The target was a DUF6985 domain-containing protein from Jannaschia, and the sequence used may be only one domain of it. The site spanned several strands, their neighbouring loops and a helical stretch, mixing aromatic side chains with charged ones.

Target sequence: MTHRETPVRPPIFGGVEVALLEFEPITDDGRAAFDRFMTLPPEALSTTWRHVYAYYRDYHSAVGGEDWLDAQMGVPAGPEAIWAHVRPRSITVRQDYFKTAWFVSLEADCDWEAEHGLNICWRDGTDLVKVGGYDGHVTNDDAYDDPKLANVIYAASSPEFRIYRDERAG

Starting design, an 81-residue minibinder: GIFVKVSYPKSISLIELREARLNIERVARDLFEEGKIKGARLYLQYYSDGYSIDILMKSKEDAKVLKEELEKKGFKNIKIE

The predicted pose of the binder on its target:
Amino acid sequence: MTHRETPVRPPIFGGVEVALLEFEPITDDGRAAFDRFMTLPPEALSTTWRHVYAYYRDYHSAVGGEDWLDAQMGVPAGPEAIWAHVRPRSITVRQDYFKTAWFVSLEADCDWEAEHGLNICWRDGTDLVKVGGYDGHVTNDDAYDDPKLANVIYAASSPEFRIYRDERAG
Amino acid sequence: GIFVKVSYPKSISLIELREARLNIERVARDLFEEGKIKGARLYLQYYSDGYSIDILMKSKEDAKVLKEELEKKGFKNIKIE
């Protein structure tokens, strides 16, 4: 094992223990982003249910999940109940490819997508910028090589499930 | 396009795969900053029998530069396609 694992309990996860994975030393700027993330309350996560639910619904629609996925995981009683199907596991603190900022990247298990799981990224530790399956990127414009996706939180395969950052403000 | 493909067996842990992906990205980024390649874009691919980290390169010459540097750093099972 070539990485350091440190147990941490970010308040945003309601005291759930996760692993902080350090694949390289975290610099002072990275530590500052991590420290800001550690100030986030549980409400900062719970209000993001819209993006996580959109990911679930997009996947469910794409795979025809009415028969098999509903039998496997159940049907959430409502969109906010999606959190019952998510288990935070680890966070990393890293820069994007062009070193423009430090990000906190959560990887969680989720009941609907075993291979890619659930990945959530916060720029500077606090600014939600990406929700979806794990792909190794911390922003969607980088993940898809498309500057139009810089303000998209969940980059849905179906346009009707796509959620933009400014849409949550109205 | 021209890809450098680094292949991994299904037995690799997801944590180790994440580490490999980040290390390959760092190597490519360092080469780009040094002016030795003109760009790179990484994709993580899932297969029934394993994984690959595919790096889209700007040219065959850049792909050879990246492959050689990855080999020097100890990466295995590298192909240019």

The binder met this site mainly through its first helix and second strand. All structures and outcomes here were computed, and none was measured at the bench. Every substitution was in the binder, and each mutant was built from and compared with the working design, the best so far.

Leu22 to Arg with Glu33 to Met made the modelled interface deteriorate sharply. In the helix, Leu22 had rested on target Phe23 and Arg94, and Glu33 had formed a salt bridge with target Lys99. No reliable pose emerged, perhaps because the new arginine faced another positive charge.

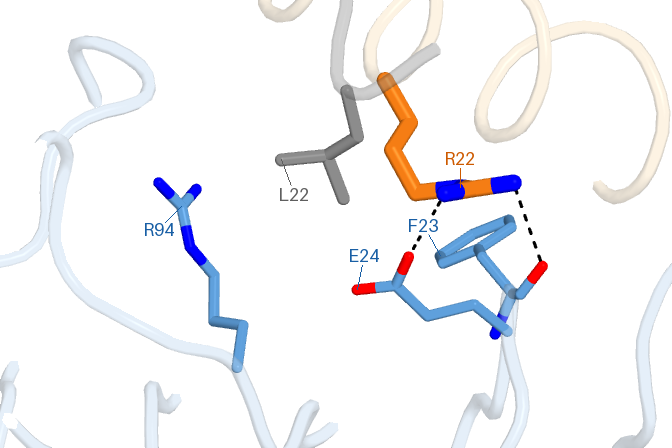
Leu22 to Arg beside target Phe23, Glu24 and Arg94, with the old side chain gray, the new one orange and target residues blue. In every panel, a dashed line is a polar contact in that particular model; only those that persist from model to model count as bonds in the text.

Arg18 to Asn, Arg29 to Glu and Leu42 to His were predicted to impair binding severely, and left the pose uncertain. Helix residue Arg18 had lain against target Phe23 and Tyr134 while pairing with Glu107, a span probably beyond asparagine. Arg29 had touched target Tyr97 and Lys99, and strand residue Leu42 had made a backbone hydrogen bond to target His137.

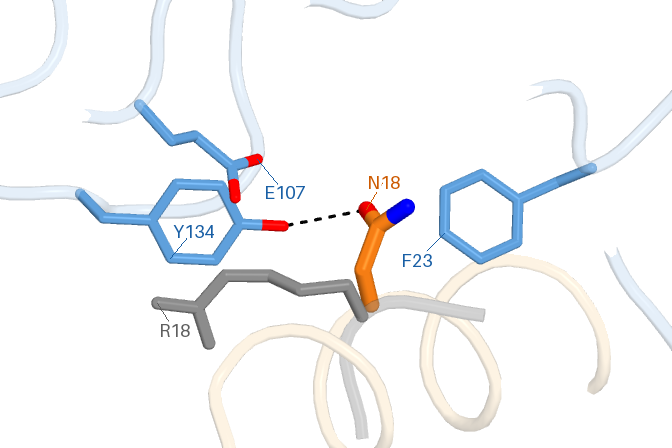
Arg18 to Asn, with target Phe23, Glu107 and Tyr134.

For Glu19 to Pro with Arg21 to Tyr, the predicted effect was strongly negative. Glu19 had contacted target Thr2 and Phe23, and Arg21 had hydrogen-bonded to the backbone of target Gly136. The mutant could not be placed confidently, and proline may have distorted the helix that carried both positions.

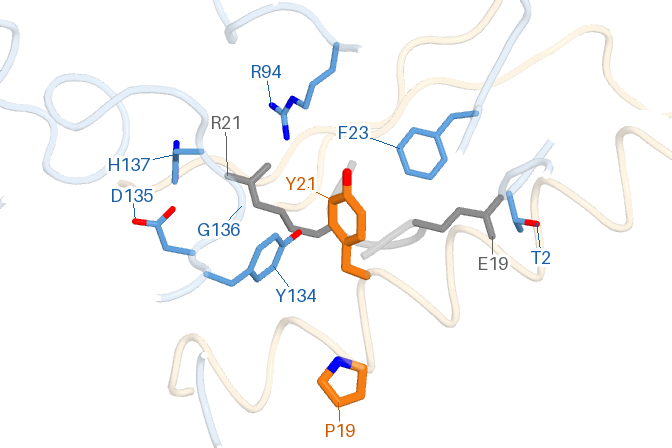
Arg21 to Tyr and Glu19 to Pro, with target Thr2, Phe23 and Gly136.

With Ile15 to Lys, Arg18 to Lys and Glu19 to Lys, the modelled interface deteriorated badly and had no dependable pose. All three original residues had packed against target Phe23, an aromatic patch that a cluster of lysine charges may have suited poorly.

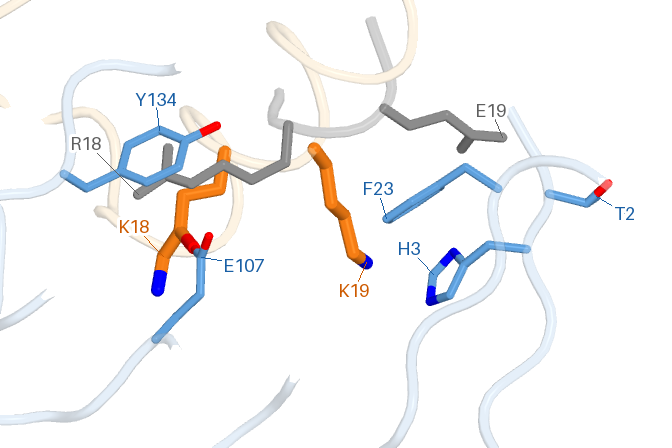
Arg18 to Lys and Glu19 to Lys, with target His3, Phe23 and Glu107.

Glu25 to Arg, Glu33 to Met and Tyr46 to Arg had a large negative predicted effect. No trustworthy pose remained. The helix glutamates had paired with target Arg94 and Lys99, and Tyr46 on the strand had leaned on target Glu115 and His116. Reversing the charge beside Arg94 plausibly added repulsion.

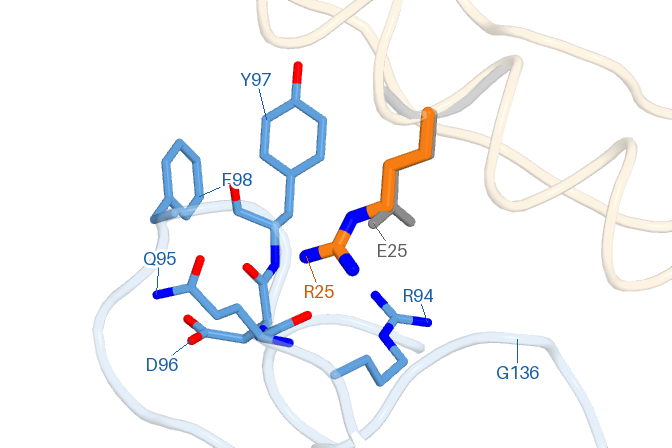
Arg from the Glu25 to Arg mutant, laid onto the earlier pose beside target Arg94 and Tyr97.

Arg26 to Lys with Phe32 to Tyr was predicted to impair binding greatly. These helix positions had supplied a salt bridge to target Glu24 and packing against target Phe98. Both substitutions were conservative, and the old contacts did not explain why the pose became uncertain.

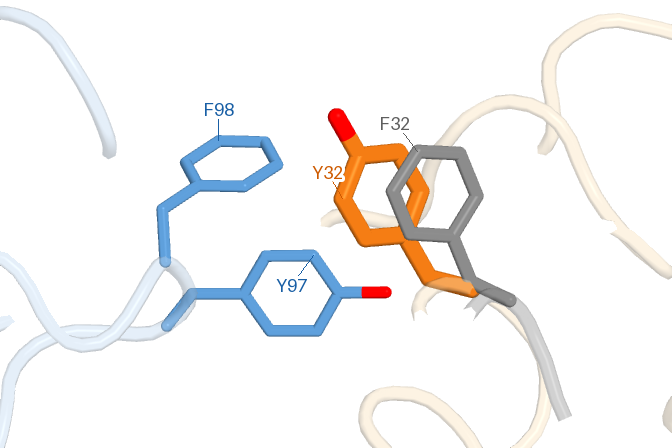
Phe32 to Tyr, with target Tyr97 and Phe98.

Glu16 to Ser, Leu22 to Phe and Leu42 to Ile improved the modelled interface, and this mutant became the working design. Phe22 kept leucine's contacts with target Phe23 and Arg94 and also reached Glu24, suggesting that the larger ring filled this surface better. Position 16 still had no steady contact, and Ile42 kept the backbone bond to target His137. Elsewhere, binder Lys10 gained a salt bridge to target Glu115 and binder Glu19 bonded to target His3, while the Ile15 contact with target Phe23 and the Arg21 bond to target Gly136 lapsed. No substitution could be credited alone.

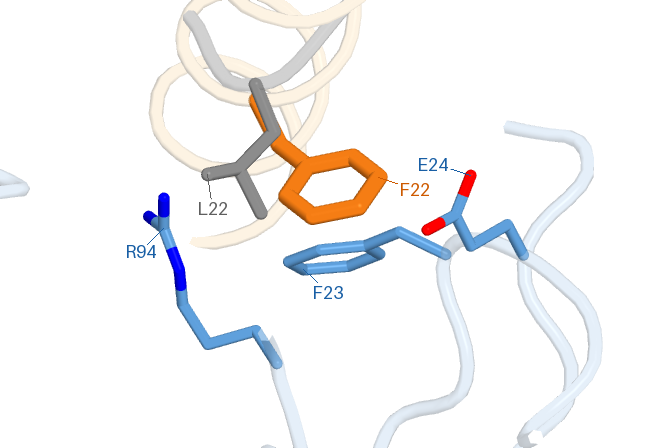
Leu22 to Phe, with target Phe23, Glu24 and Arg94.

Phe22 to Tyr, Glu25 to Gln and Arg41 to Phe were predicted to impair binding heavily. The binder adopted a different pose, with Tyr22 grazing target Asp145, Gln25 on target Tyr144, and Phe41 against target Asp58, Tyr59, Ala62 and Ser157. Strand residue Arg41 had paired with target Asp142 and Asp145, so losing its charge along with that of Glu25 may have released the original arrangement.

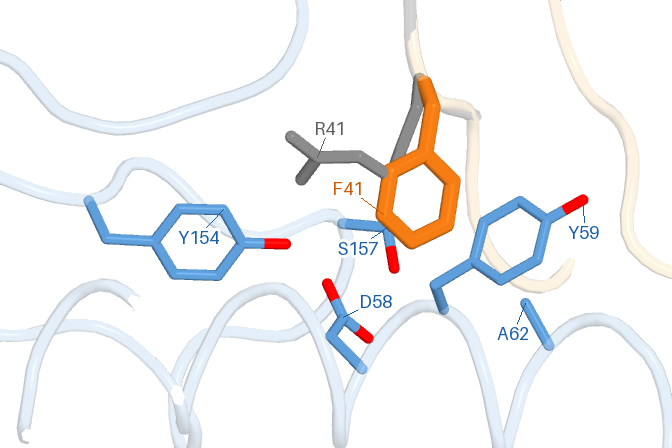
Arg41 to Phe, with the old binder laid onto the new pose near target Asp58, Tyr59 and Ala62.

The predicted effect of Arg26 to Lys with Phe32 to His was positive, and both were carried forward. Lys26 only brushed target Glu24, giving up the salt bridge, while His32 traded packing on target Phe98 for a hydrogen bond to Tyr97. That bond may have outweighed both the lost bridge and binder Arg29's new proximity to the like-charged target Arg94. Lys26 had fared very differently alongside Tyr32, which hinted at a role for histidine, although the background had also changed.

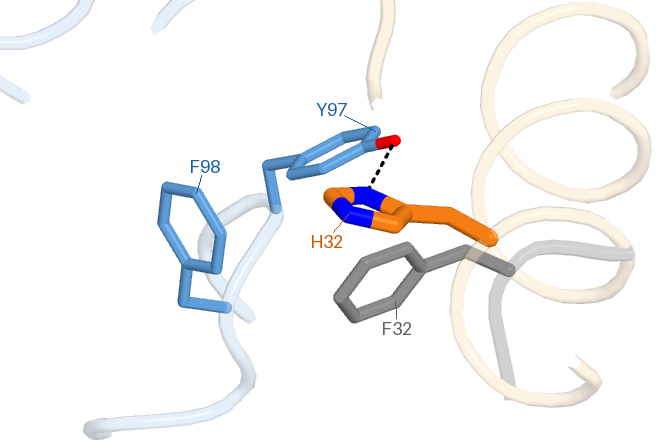
Phe32 to His, with target Tyr97 and Phe98.

The modelled interface deteriorated greatly with Arg18 to Ala, Glu19 to Gln and Lys26 to Met. Ala18 still touched target Phe23 but lost Tyr134 and the Glu107 salt bridge, and binder Lys10 let go of target Glu115. Gln19 kept similar packing and bonded to the target backbone at His3 and Phe23, while Met26 remained peripheral. Shortening residue 18 seemed the likeliest cause.

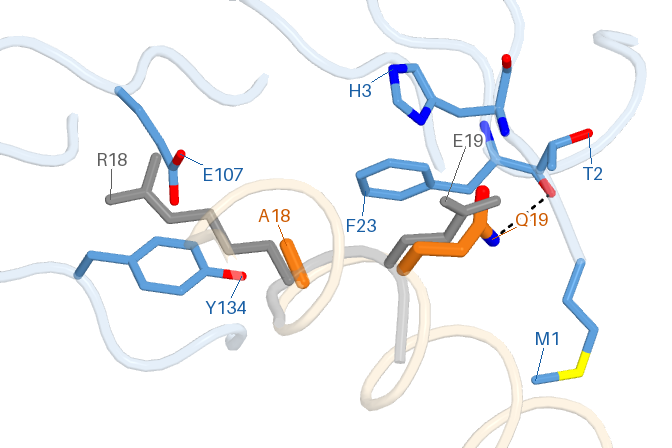
Glu19 to Gln and Arg18 to Ala, with target His3, Phe23, Glu107 and Tyr134.

Arg18 to Gly with Glu33 to Ala had a severely negative predicted effect and gave no convincing pose. The pair removed the side chains that had bridged to target Glu107 and Lys99, and glycine may also have loosened the helix.

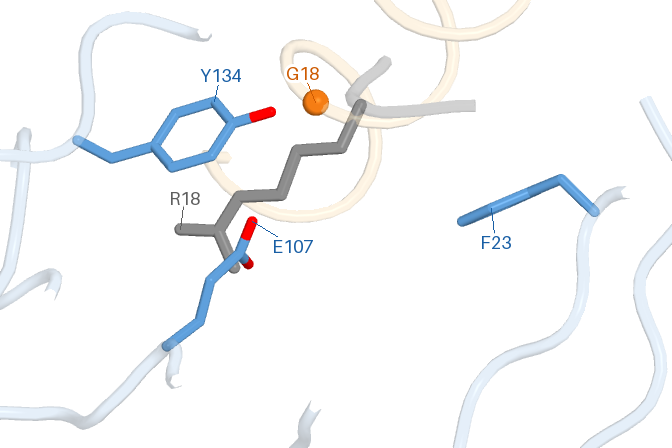
Arg18 to Gly, with target Phe23, Glu107 and Tyr134.

Glu19 to Asp with Arg29 to Glu was predicted to impair binding sharply, leaving the placement unresolved. Aspartate may have been too short to keep Glu19's hydrogen bond to target His3. Glu29 looked complementary to target Arg94 and Lys99, but any benefit was not enough, and Arg29's packing on target Tyr97 may have mattered more.

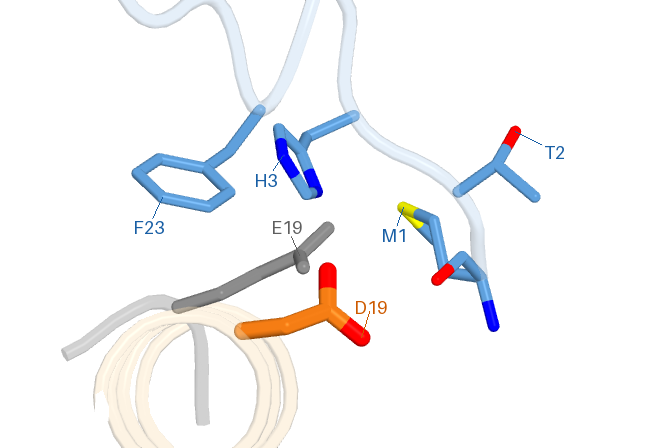
Glu19 to Asp, with target Met1, His3 and Phe23.

After Arg21 to Lys and Arg41 to Tyr, the modelled interface deteriorated drastically and no pose was credible. Arg21 had been hydrogen-bonding to target His137 and the Asp135 backbone, which lysine's single amino group might not manage. Tyrosine could not replace Arg41's salt bridges to the target aspartates.

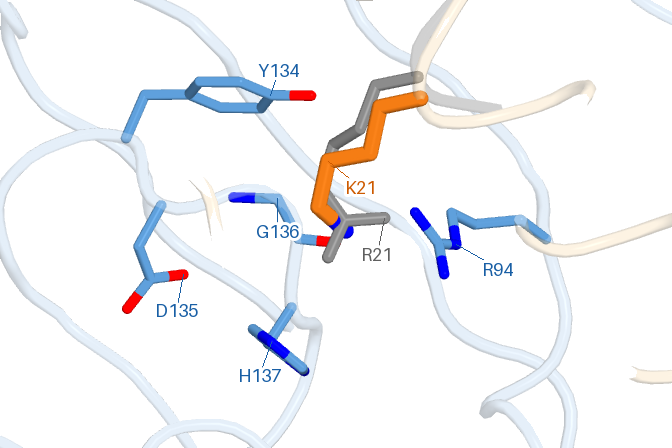
Arg21 to Lys, with target Asp135, Gly136 and His137.

Phe22 to Glu with Glu33 to Trp also had a strongly negative predicted effect. The binder found no secure placement. Although glutamate might have paired with target Arg94, it put a charge next to target Phe23 and Glu24, and tryptophan gave up the bridge to target Lys99.

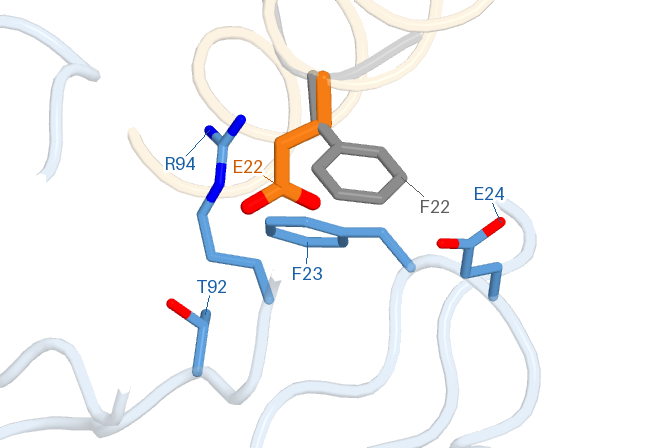
Phe22 to Glu, laid onto the earlier pose beside target Phe23, Glu24 and Arg94.

Arg21 to Gln with Tyr46 to Ser was predicted to impair binding substantially. Gln21 bonded to target Tyr134 in place of the Asp135 to His137 loop. Ser46 kept target Glu115 but lost His116, and binder Lys10 lost its salt bridge. Both replacements appeared too small to preserve the old contacts.

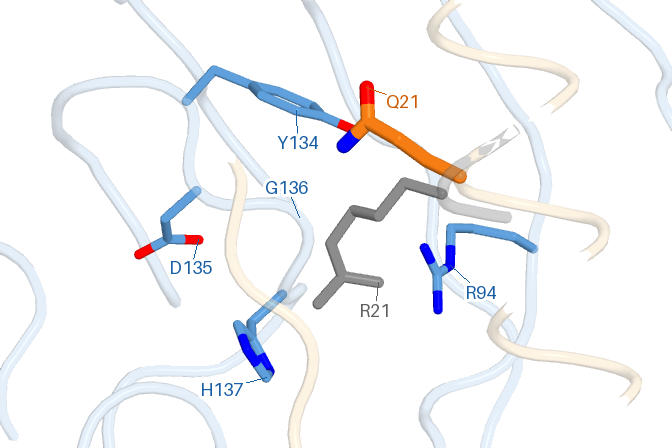
Arg21 to Gln, with target Tyr134, Asp135 and His137.

Arg21 to Ser with Ala28 to Trp made the modelled interface deteriorate steeply. Trp28, in the helix, packed against target Tyr97, which alanine had only skimmed. Ser21, however, lost the loop hydrogen bonds and scarcely reached target Tyr134, and binder Arg41 lost its salt bridge to target Asp142. The added aromatic contact apparently could not compensate.

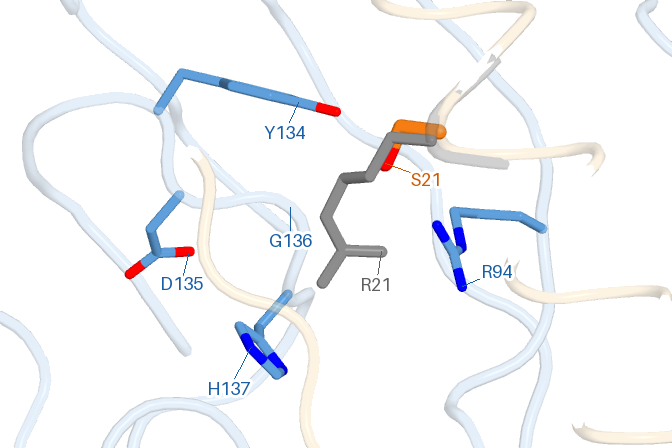
Arg21 to Ser, with target Tyr134, Asp135 and His137.

For Glu25 to Phe, Gly39 to Tyr and Tyr46 to Phe, the predicted effect was negative. Phe25 stayed on target Tyr97 but lost the Arg94 salt bridge, and binder Phe22 also slipped off Arg94. These losses may have outweighed new hydrogen bonds from loop residue Tyr39 to target Asp145 and from binder Arg21 to target Gly136. Phe46 packed as tyrosine had.

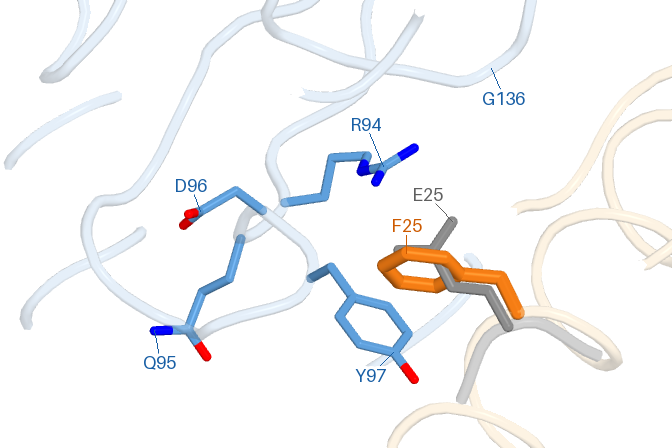
Glu25 to Phe, with target Arg94 and Tyr97.

Leu14 to Lys with Arg18 to Met was predicted to improve binding, and the mutant became the working design. Leu14, in the helix, had made no steady contact, whereas Lys14 paired with target Glu107 and hydrogen-bonded to the His116 backbone. Met18 kept the packing on target Phe23, Glu107 and Tyr134, so the pair seemed to divide arginine's two jobs. Binder Ile42 also gained packing on target Tyr97, and binder Tyr46 bonded to the backbone of target Tyr134.

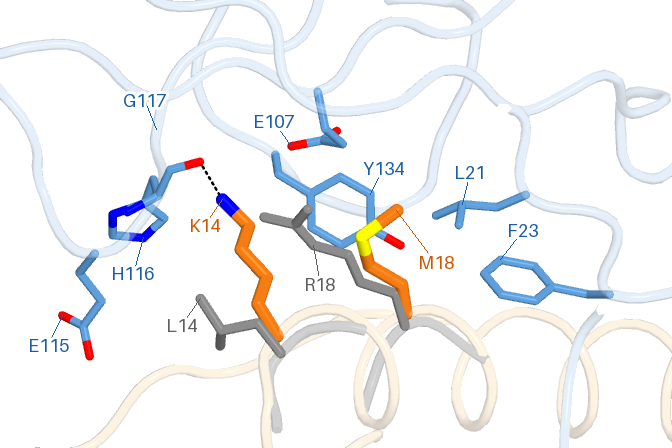
Arg18 to Met and Leu14 to Lys, with target Phe23, Glu107, His116 and Tyr134.

This mutant was the best overall, with a confidently modelled interface greatly improved over the start. It carried Leu14 to Lys, Glu16 to Ser, Arg18 to Met, Leu22 to Phe, Arg26 to Lys, Phe32 to His and Leu42 to Ile.

Final design: GIFVKVSYPKSISKISLMEARFNIEKVARDLHEEGKIKGARIYLQYYSDGYSIDILMKSKEDAKVLKEELEKKGFKNIKIE

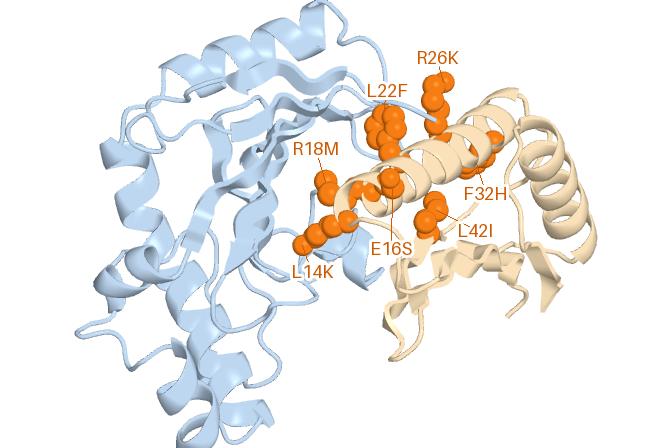
The whole final complex, with the target pale blue, the binder pale orange and side chains that differ from the start as orange spheres.

Because substitutions always came in groups, each positional preference remained an inference. On the binder helix, the predictions favored a long side chain at 18 covering target Phe23 and Tyr134, with a positive partner for target Glu107, best supplied as Met18 with Lys14. They favored phenylalanine at 22, arginine at 21 for the target's Asp135 to His137 loop, histidine at 32 for target Tyr97, and glutamates at 19, 25 and 33 near target His3, Tyr97 and Lys99 respectively. On the strand, they favored Arg41 against the target aspartates, a backbone bond from 42 to target His137, and an aromatic ring at 46. Mutants fared poorly when they shortened 18 or 21, charged 22, reversed the charge at 29, put proline in the helix, or removed the charges at 25, 33 or 41.